The target is a GIY-YIG nuclease family protein from the Patescibacteria group, or possibly one domain of it. The binding site spans a few strands and their flanking helices, a surface of aromatic side chains bordered by charges.

Target sequence: MKYTVYVVRNRERNKIYIGYTSNLIKRLARHNKELPGKKSSFTSKMNGHWEVAYSEDHSTIEEAMAREKYLKSYRGRAFIKKIIGQ

Starting design, a 93-residue minibinder: SREVAELVKYYLRYLVSSIEDIDPEDPKDLAGFVEDNIELVIERVEELGYDARKLRRFLRRFKRAGKKIKPEDAREVLEEFARELRELIEEIQ

Co-folded model of the target and the binder:
Amino acid sequence: MKYTVYVVRNRERNKIYIGYTSNLIKRLARHNKELPGKKSSFTSKMNGHWEVAYSEDHSTIEEAMAREKYLKSYRGRAFIKKIIGQ
Amino acid sequence: SREVAELVKYYLRYLVSSIEDIDPEDPKDLAGFVEDNIELVIERVEELGYDARKLRRFLRRFKRAGKKIKPEDAREVLEEFARELRELIEEIQ
């Protein structure tokens, strides 16, 4: 099973979230309140305020947990700012 | 086994940190992301053959609370869930 460690950004609220999932596209769509089979246009879905700023894949949940913990640390957040700001 | 129980405790301690990291100023969106982390941990616990019924009840309650959580209540509600999870950890032998 694949575990994706991700950084998602809400530009409107100037917020980021760091997490992991087994299906990033599906989880992001649910957080942006996209409903299966009844979603309207692409623009309404993508304007749901959260977008992927960074992602990487890992083969075990333990690797994903360790990486997420690092990304949430002071050094990891500095890394994220560099990637997002660039 | 003892090895499985120690892994489960490790995963649950990780979840406590995830809940404690939720920004109380915007708890609904962030609680939703943490729900995903909780579900993946529970699936892993089940794959190890460990009884996850209490964890599944915890997730249901967390989901219900997250749908209606307000910023003014968020710190207390999230601290209660973190404390409940710590109590589950203490029950693991």

All structures and binding effects here are model predictions, not experimental findings.

The first candidate is Leu40Asn/Val41Trp, in the binder's second helix. Leu40 rests on the target's Tyr20 and Thr21, while Val41 grazes its Tyr20, Ile61 and Met65. Computed binding goes down sharply, and no reliable pose emerges. Losing a hydrophobic contact, crowding its neighbour, or both could be responsible.

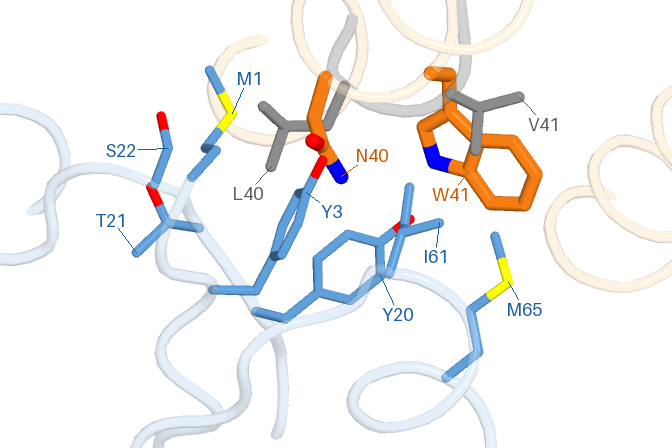
Leu40Asn/Val41Trp overlaid on the earlier pose near target Tyr20, Thr21, Ile61 and Met65, with old side chains gray, new ones orange and target residues blue. Throughout, dashed lines are the polar contacts of just the one model drawn; the text goes by what most predictions agree on, which may be fewer bonds.

Asp29Gln/Arg44Val alters both ends of that helix. Asp29 forms a salt bridge with the target's Arg13 and touches its Trp50; Arg44 lies against its Ile61. Predicted affinity is far lower, with the binder's placement uncertain. Glutamine cannot keep the salt bridge and valine has little reach, so either may contribute.

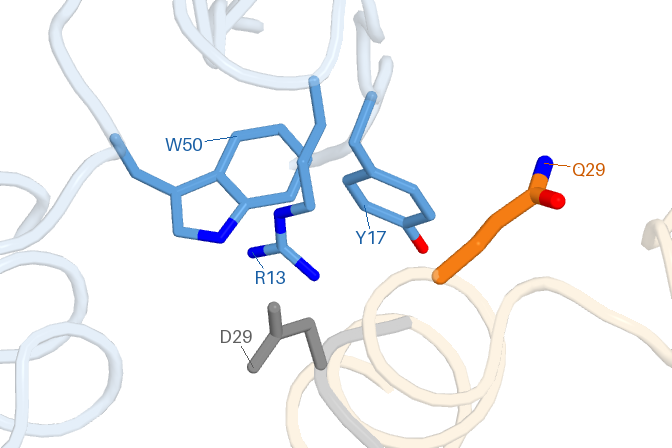
Asp29Gln overlaid on the earlier pose beside target Arg13, Tyr17 and Trp50.

Phe33Val/Leu40Gln changes Leu40 along with Phe33, which sits among the target's Val8, Tyr17, His31 and Trp50. Predicted binding is weaker. The binder shifts, with Val33 reaching only target Tyr17 and Gln40 only Tyr20. Valine is probably too small for this pocket, though glutamine may share the cost.

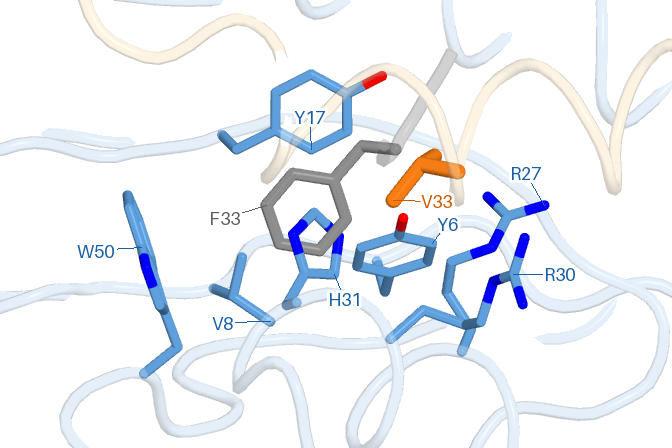
Phe33Val with target Val8, Tyr17, His31 and Trp50.

Tyr11Arg/Phe33Pro/Leu40Val brings in the first helix, where Tyr11 covers the target's Ile61, Glu62 and Met65 and hydrogen-bonds to Glu62. The combination is expected to reduce affinity greatly, and yields no dependable pose. Three packing residues change at once, and proline may also distort the helix.

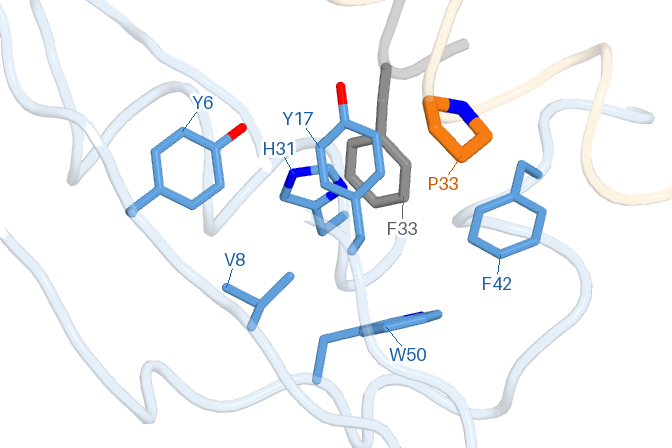
Phe33Pro with target Val8, Tyr17, His31 and Trp50.

Val41Leu slightly enlarges the residue that brushes the target's Tyr20, Ile61 and Met65. Computed binding falls steeply, leaving no trustworthy pose. Those faint contacts do not explain such a drop, but together with the tryptophan variant it suggests little room here.

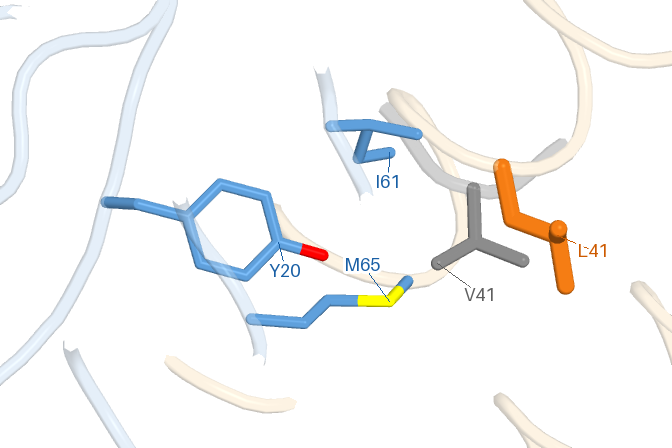
Val41Leu overlaid on the earlier pose near target Tyr20, Ile61 and Met65.

In Asp26Phe/Leu30Pro, the loop residue Asp26 starts out paired with the target's Arg13 and touching its Lys15, while Leu30 leans on its Tyr17. Predicted affinity is about the same, so the starting design stays. The pose shifts: Phe26 meets target Trp50, Pro30 has no steady contact, and the binder's Asp29 trades target Arg13 for Arg30. Gains and losses seem to cancel.

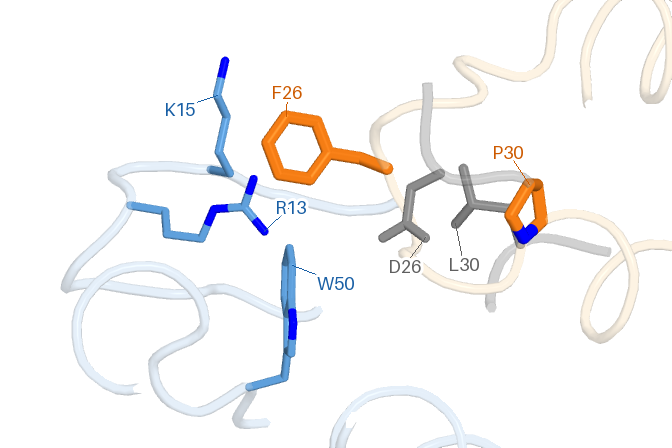
Asp26Phe/Leu30Pro near target Arg13, Lys15 and Trp50, with the old binder overlaid on the new pose.

Tyr11Met replaces the ring lying across the target's Ile61, Glu62 and Met65. Predicted binding is stronger, making this the best design so far. Met11 touches target Met65 and gives up the Glu62 hydrogen bond, while the binder's Tyr14 gains target Lys69 and Val41 settles against Met65. A slimmer, flexible side chain may let the helices seat better.

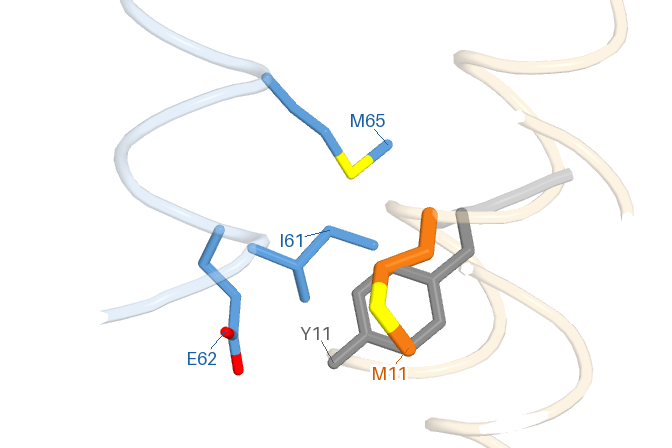
Tyr11Met with target Ile61, Glu62 and Met65.

On that background, Leu40Gly removes a side chain now touching the target's Tyr20, Thr21 and Ser22. Predicted affinity is much lower, and the pose cannot be resolved. Glycine probably both empties the contact and loosens the helix.

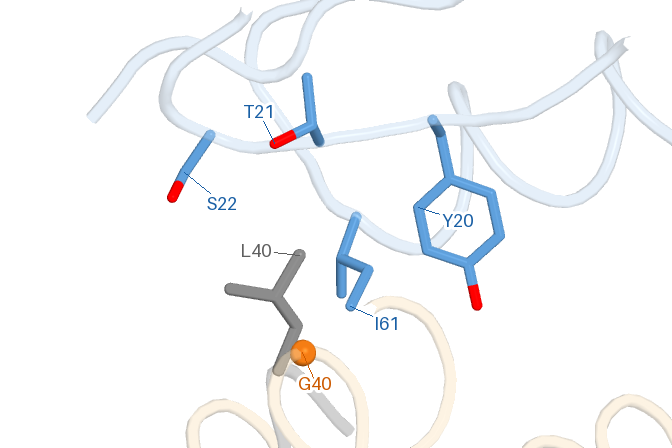
Leu40Gly overlaid on the earlier pose near target Tyr20, Thr21 and Ser22.

Next is Phe33Tyr/Asp36Tyr/Arg44Leu. Phe33 fills its pocket, Asp36 bonds to the target's Thr21 and Arg30, and Arg44 touches its Ile61 and pairs with its Glu62. The trio is expected to hurt binding severely, with no credible pose. Two salt bridges become impossible and bulk is added, but the causes cannot be separated.

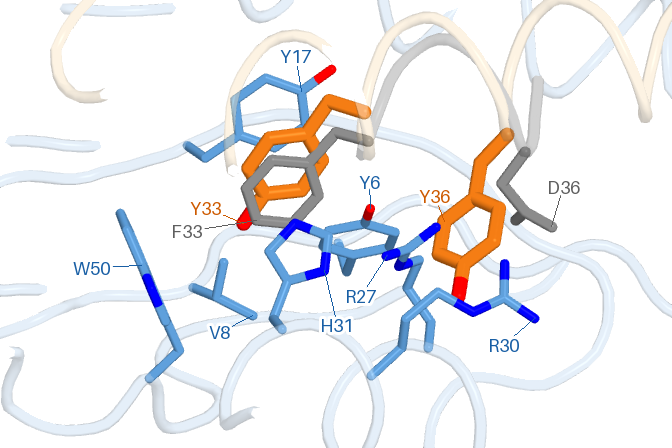
Phe33Tyr/Asp36Tyr overlaid on the earlier pose among target Tyr17, Arg27, Arg30 and His31.

Tyr14Asn/Pro71Arg combines the first helix with a loop. Tyr14 lies on the target's Met65, Glu68 and Lys69, hydrogen-bonding to the latter two; Pro71 has no steady target contact. Computed binding goes up, and both mutations are carried forward. Asn14 hydrogen-bonds to target Tyr20 and Glu68, while the binder's Tyr10 reaches Met65 and its Asp21 pairs with Lys72. The compact amide is the likelier cause, though Arg71, still off the interface, could act indirectly.

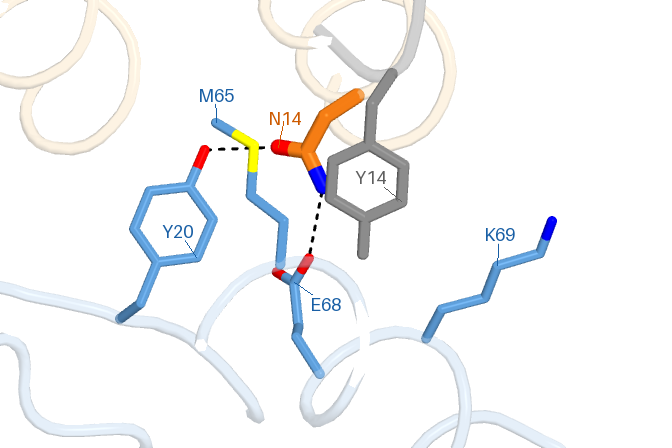
Tyr14Asn with target Tyr20, Met65, Glu68 and Lys69.

Asn14Phe puts a ring in place of the amide bonded to the target's Tyr20 and Glu68. Predicted binding is far weaker. Phe14 lies on target Met65, Glu68 and Lys69 without either hydrogen bond, and the binder's Tyr10 and Asp21 lose their new contacts. Unlike tyrosine or asparagine, phenylalanine offers Glu68 no donor, which may explain the result.

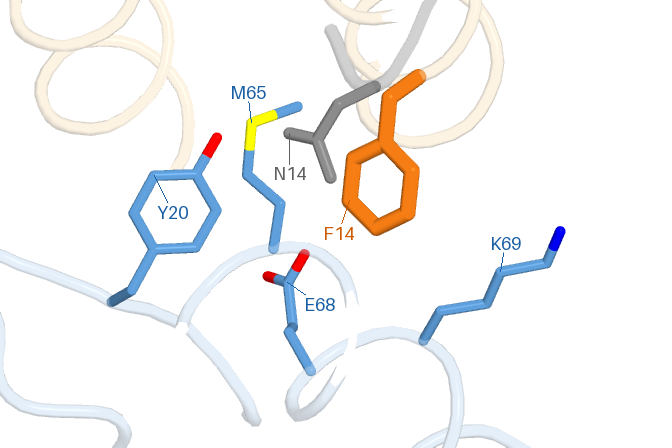
Asn14Phe with target Tyr20, Met65, Glu68 and Lys69.

Phe33Trp enlarges the ring among the target's Val8, Tyr17, His31 and Trp50. It is expected to reduce affinity. Trp33 keeps those partners and adds target Tyr6 and Leu28, so the contacts do not explain the decline; the larger ring may fit with some strain.

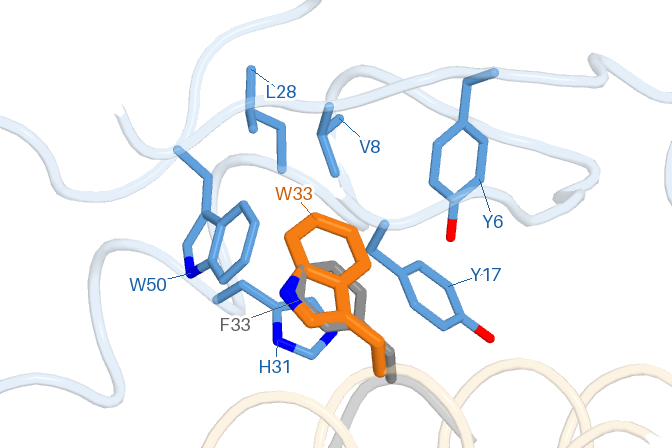
Phe33Trp with target Tyr6, Val8, Tyr17, Leu28, His31 and Trp50.

In Glu3Ala/Met11Phe/Asp29Ile, Glu3 has no steady target partner, Met11 touches the target's Ile61 and Met65, and Asp29 pairs with its Arg13. Computed binding goes down. Ala3 stays clear, Phe11 adds target Glu62, and Ile29 meets target His31, Glu34 and Trp50. The extra packing may not repay the lost salt bridge, or a ring at position 11 may again fit less well.

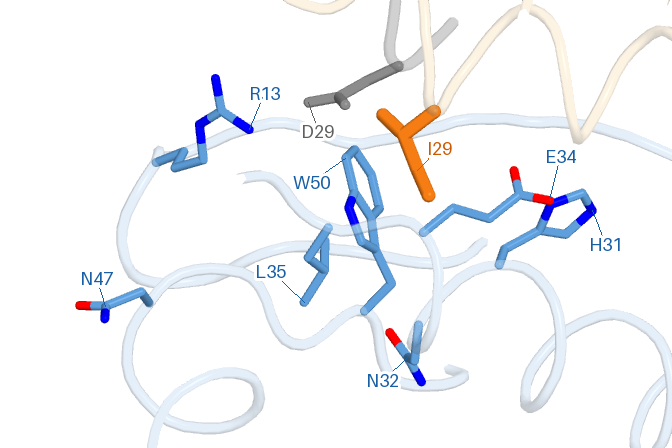
Asp29Ile with target Arg13, His31, Glu34 and Trp50.

Phe33Trp/Asp36Gln revisits the pocket and changes an aspartate now paired with the target's Arg27 and Arg30. Predicted affinity is lower. Trp33 adds a hydrogen bond to target His31, but Gln36 merely rests on Arg27. The lost salt bridges may matter, although tryptophan alone was already unfavorable.

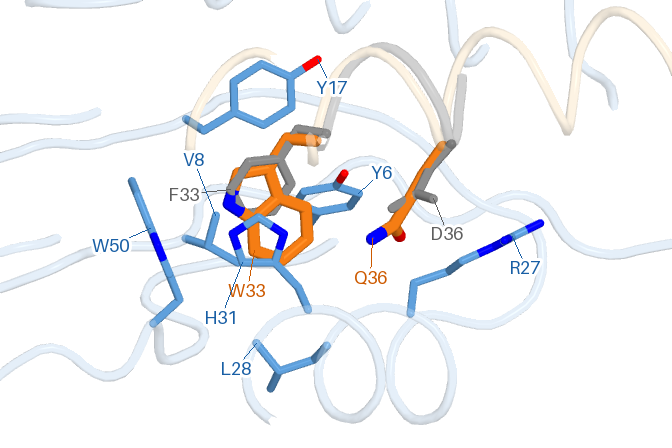
Phe33Trp/Asp36Gln with target Tyr17, Arg27, His31 and Trp50.

Leu30Glu/Gly32Ser/Asn37Lys changes three second-helix residues: Leu30 on the target's Tyr17, Gly32 grazing its His31, and Asn37 against its Tyr20. The set is expected to enhance affinity and becomes the best design so far. Glu30 keeps Tyr17 and pairs with target Lys15, Ser32 hydrogen-bonds to Arg27 and His31, and Lys37 pairs with Glu68, despite the like charge of target Lys72 nearby. The binder's Asp29 also gains hydrogen bonds to His31 and Trp50. Any of these polar matches could contribute.

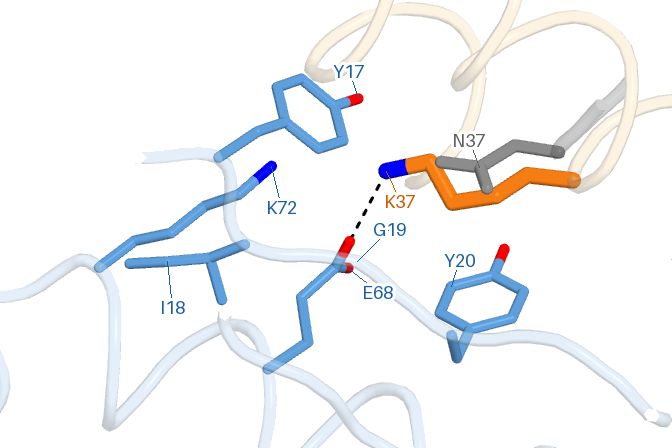
Asn37Lys with target Tyr17, Tyr20, Glu68 and Lys72.

Asp23Lys/Phe33Trp reverses a loop charge paired with the target's Lys15 and enlarges the pocket ring. Computed binding is essentially unchanged, and neither mutation is kept. Lys23 has no steady contact and Trp33 adds target Tyr6. The binder's Asp29 loses its hydrogen bonds while Asp36 and Lys37 gain others, perhaps evening things out.

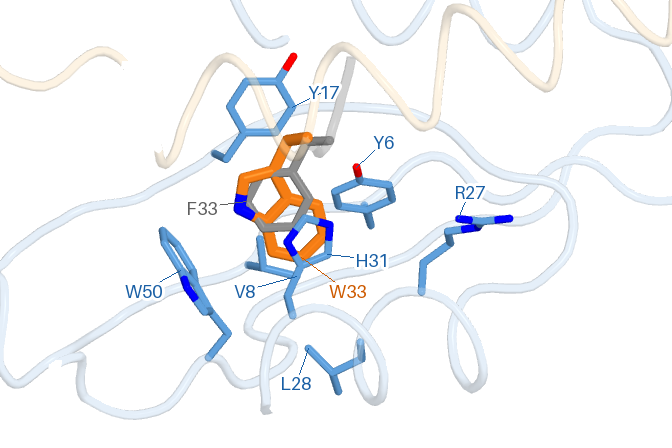
Phe33Trp with target Tyr6, Val8, Tyr17, His31 and Trp50.

Asp21Asn neutralizes a first-helix residue that now only skims the target's Lys72. Predicted binding is weaker. Asn21 has no steady contact, suggesting that even a loose attraction between opposite charges is useful.

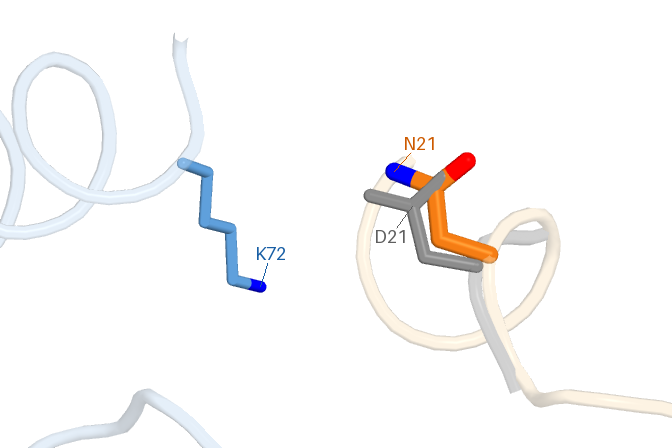
Asp21Asn with target Lys72.

Asn14Asp/Asp29Leu/Asp36Pro alters three polar residues. Asn14 bonds to the target's Tyr20 and Glu68, Asp29 to its Arg13, His31 and Trp50, and Asp36 to its Thr21. Predicted affinity is lower. All those bonds disappear, leaving only packing, and Asp14 sits close to the negative Glu68. Repulsion, lost bonds and a helical proline are all plausible costs.

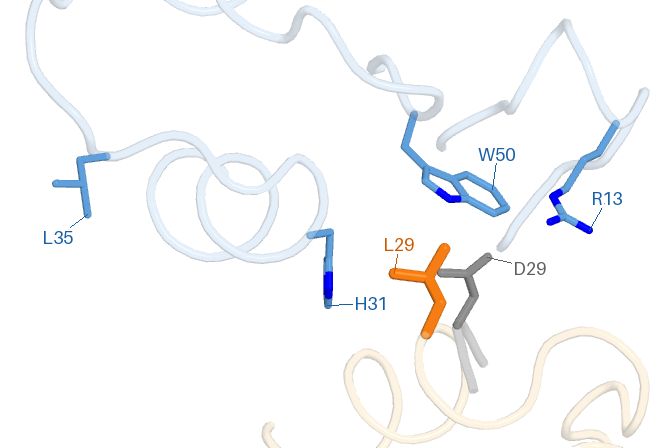
Asp29Leu with target Arg13, His31 and Trp50.

Lys37Asn restores the original residue where lysine lies on the target's Tyr20 and pairs with its Glu68. The reversal is expected to hurt binding. Asn37 keeps Tyr20 but loses the salt bridge, and the binder's Asp29 and Asp36 lose hydrogen bonds to target His31 and Thr21. This isolates a benefit from Lys37, probably through its charge and reach.

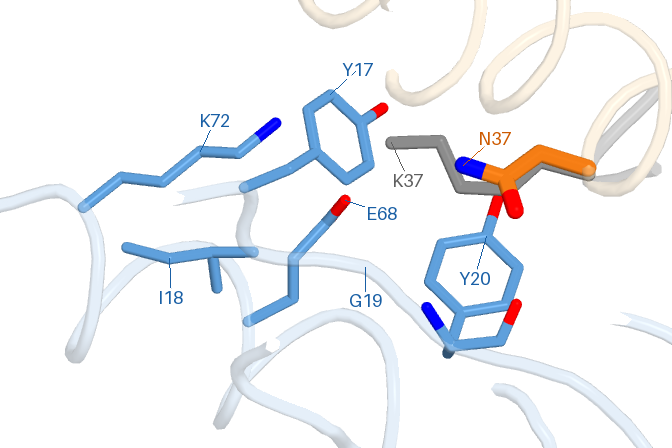
Lys37Asn with target Tyr20, Glu68 and Lys72.

The best design overall carries Tyr11Met/Tyr14Asn/Leu30Glu/Gly32Ser/Asn37Lys/Pro71Arg. Its predicted binding is far stronger than the starting design's, and its interface is modelled with confidence.

Final sequence: SREVAELVKYMLRNLVSSIEDIDPEDPKDEASFVEDKIELVIERVEELGYDARKLRRFLRRFKRAGKKIKREDAREVLEEFARELRELIEEIQ

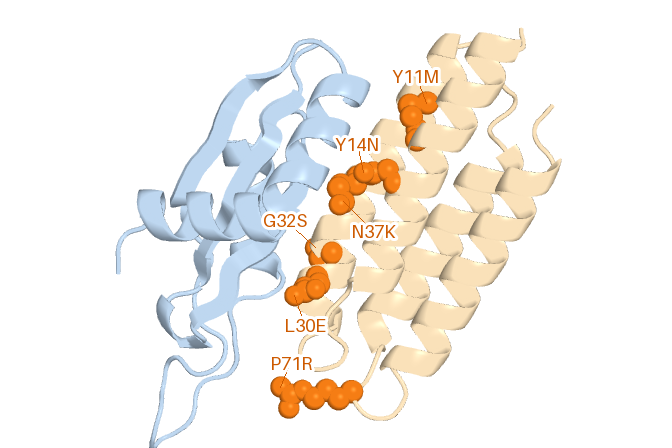
The final complex, with the target pale blue, the binder pale orange and side chains that differ from the start as orange spheres.

The predictions favor a binder with well-sized hydrophobic anchors: phenylalanine at 33 in the target's Val8, Tyr17, His31 and Trp50 pocket, leucine at 40 on its Tyr20 and Thr21, and methionine at 11 on its Ile61 and Met65. Around these, they favor matched polar groups. Binder Asn14 and Lys37 serve target Glu68, while acids at binder positions 21, 26, 29 and 30 face target Lys72, Arg13 and Lys15. Binder Ser32 and Asp36 engage target Arg27, His31 and Thr21, though several of these polar residues were only tested in combination.

The predictions argue against stripping the side chain from binder position 40, enlarging Val41, placing phenylalanine at 14, or neutralizing positions 21 and 37. Tryptophan at 33 touches more of the target yet never raises computed binding, so fit appears to matter more here than added contact.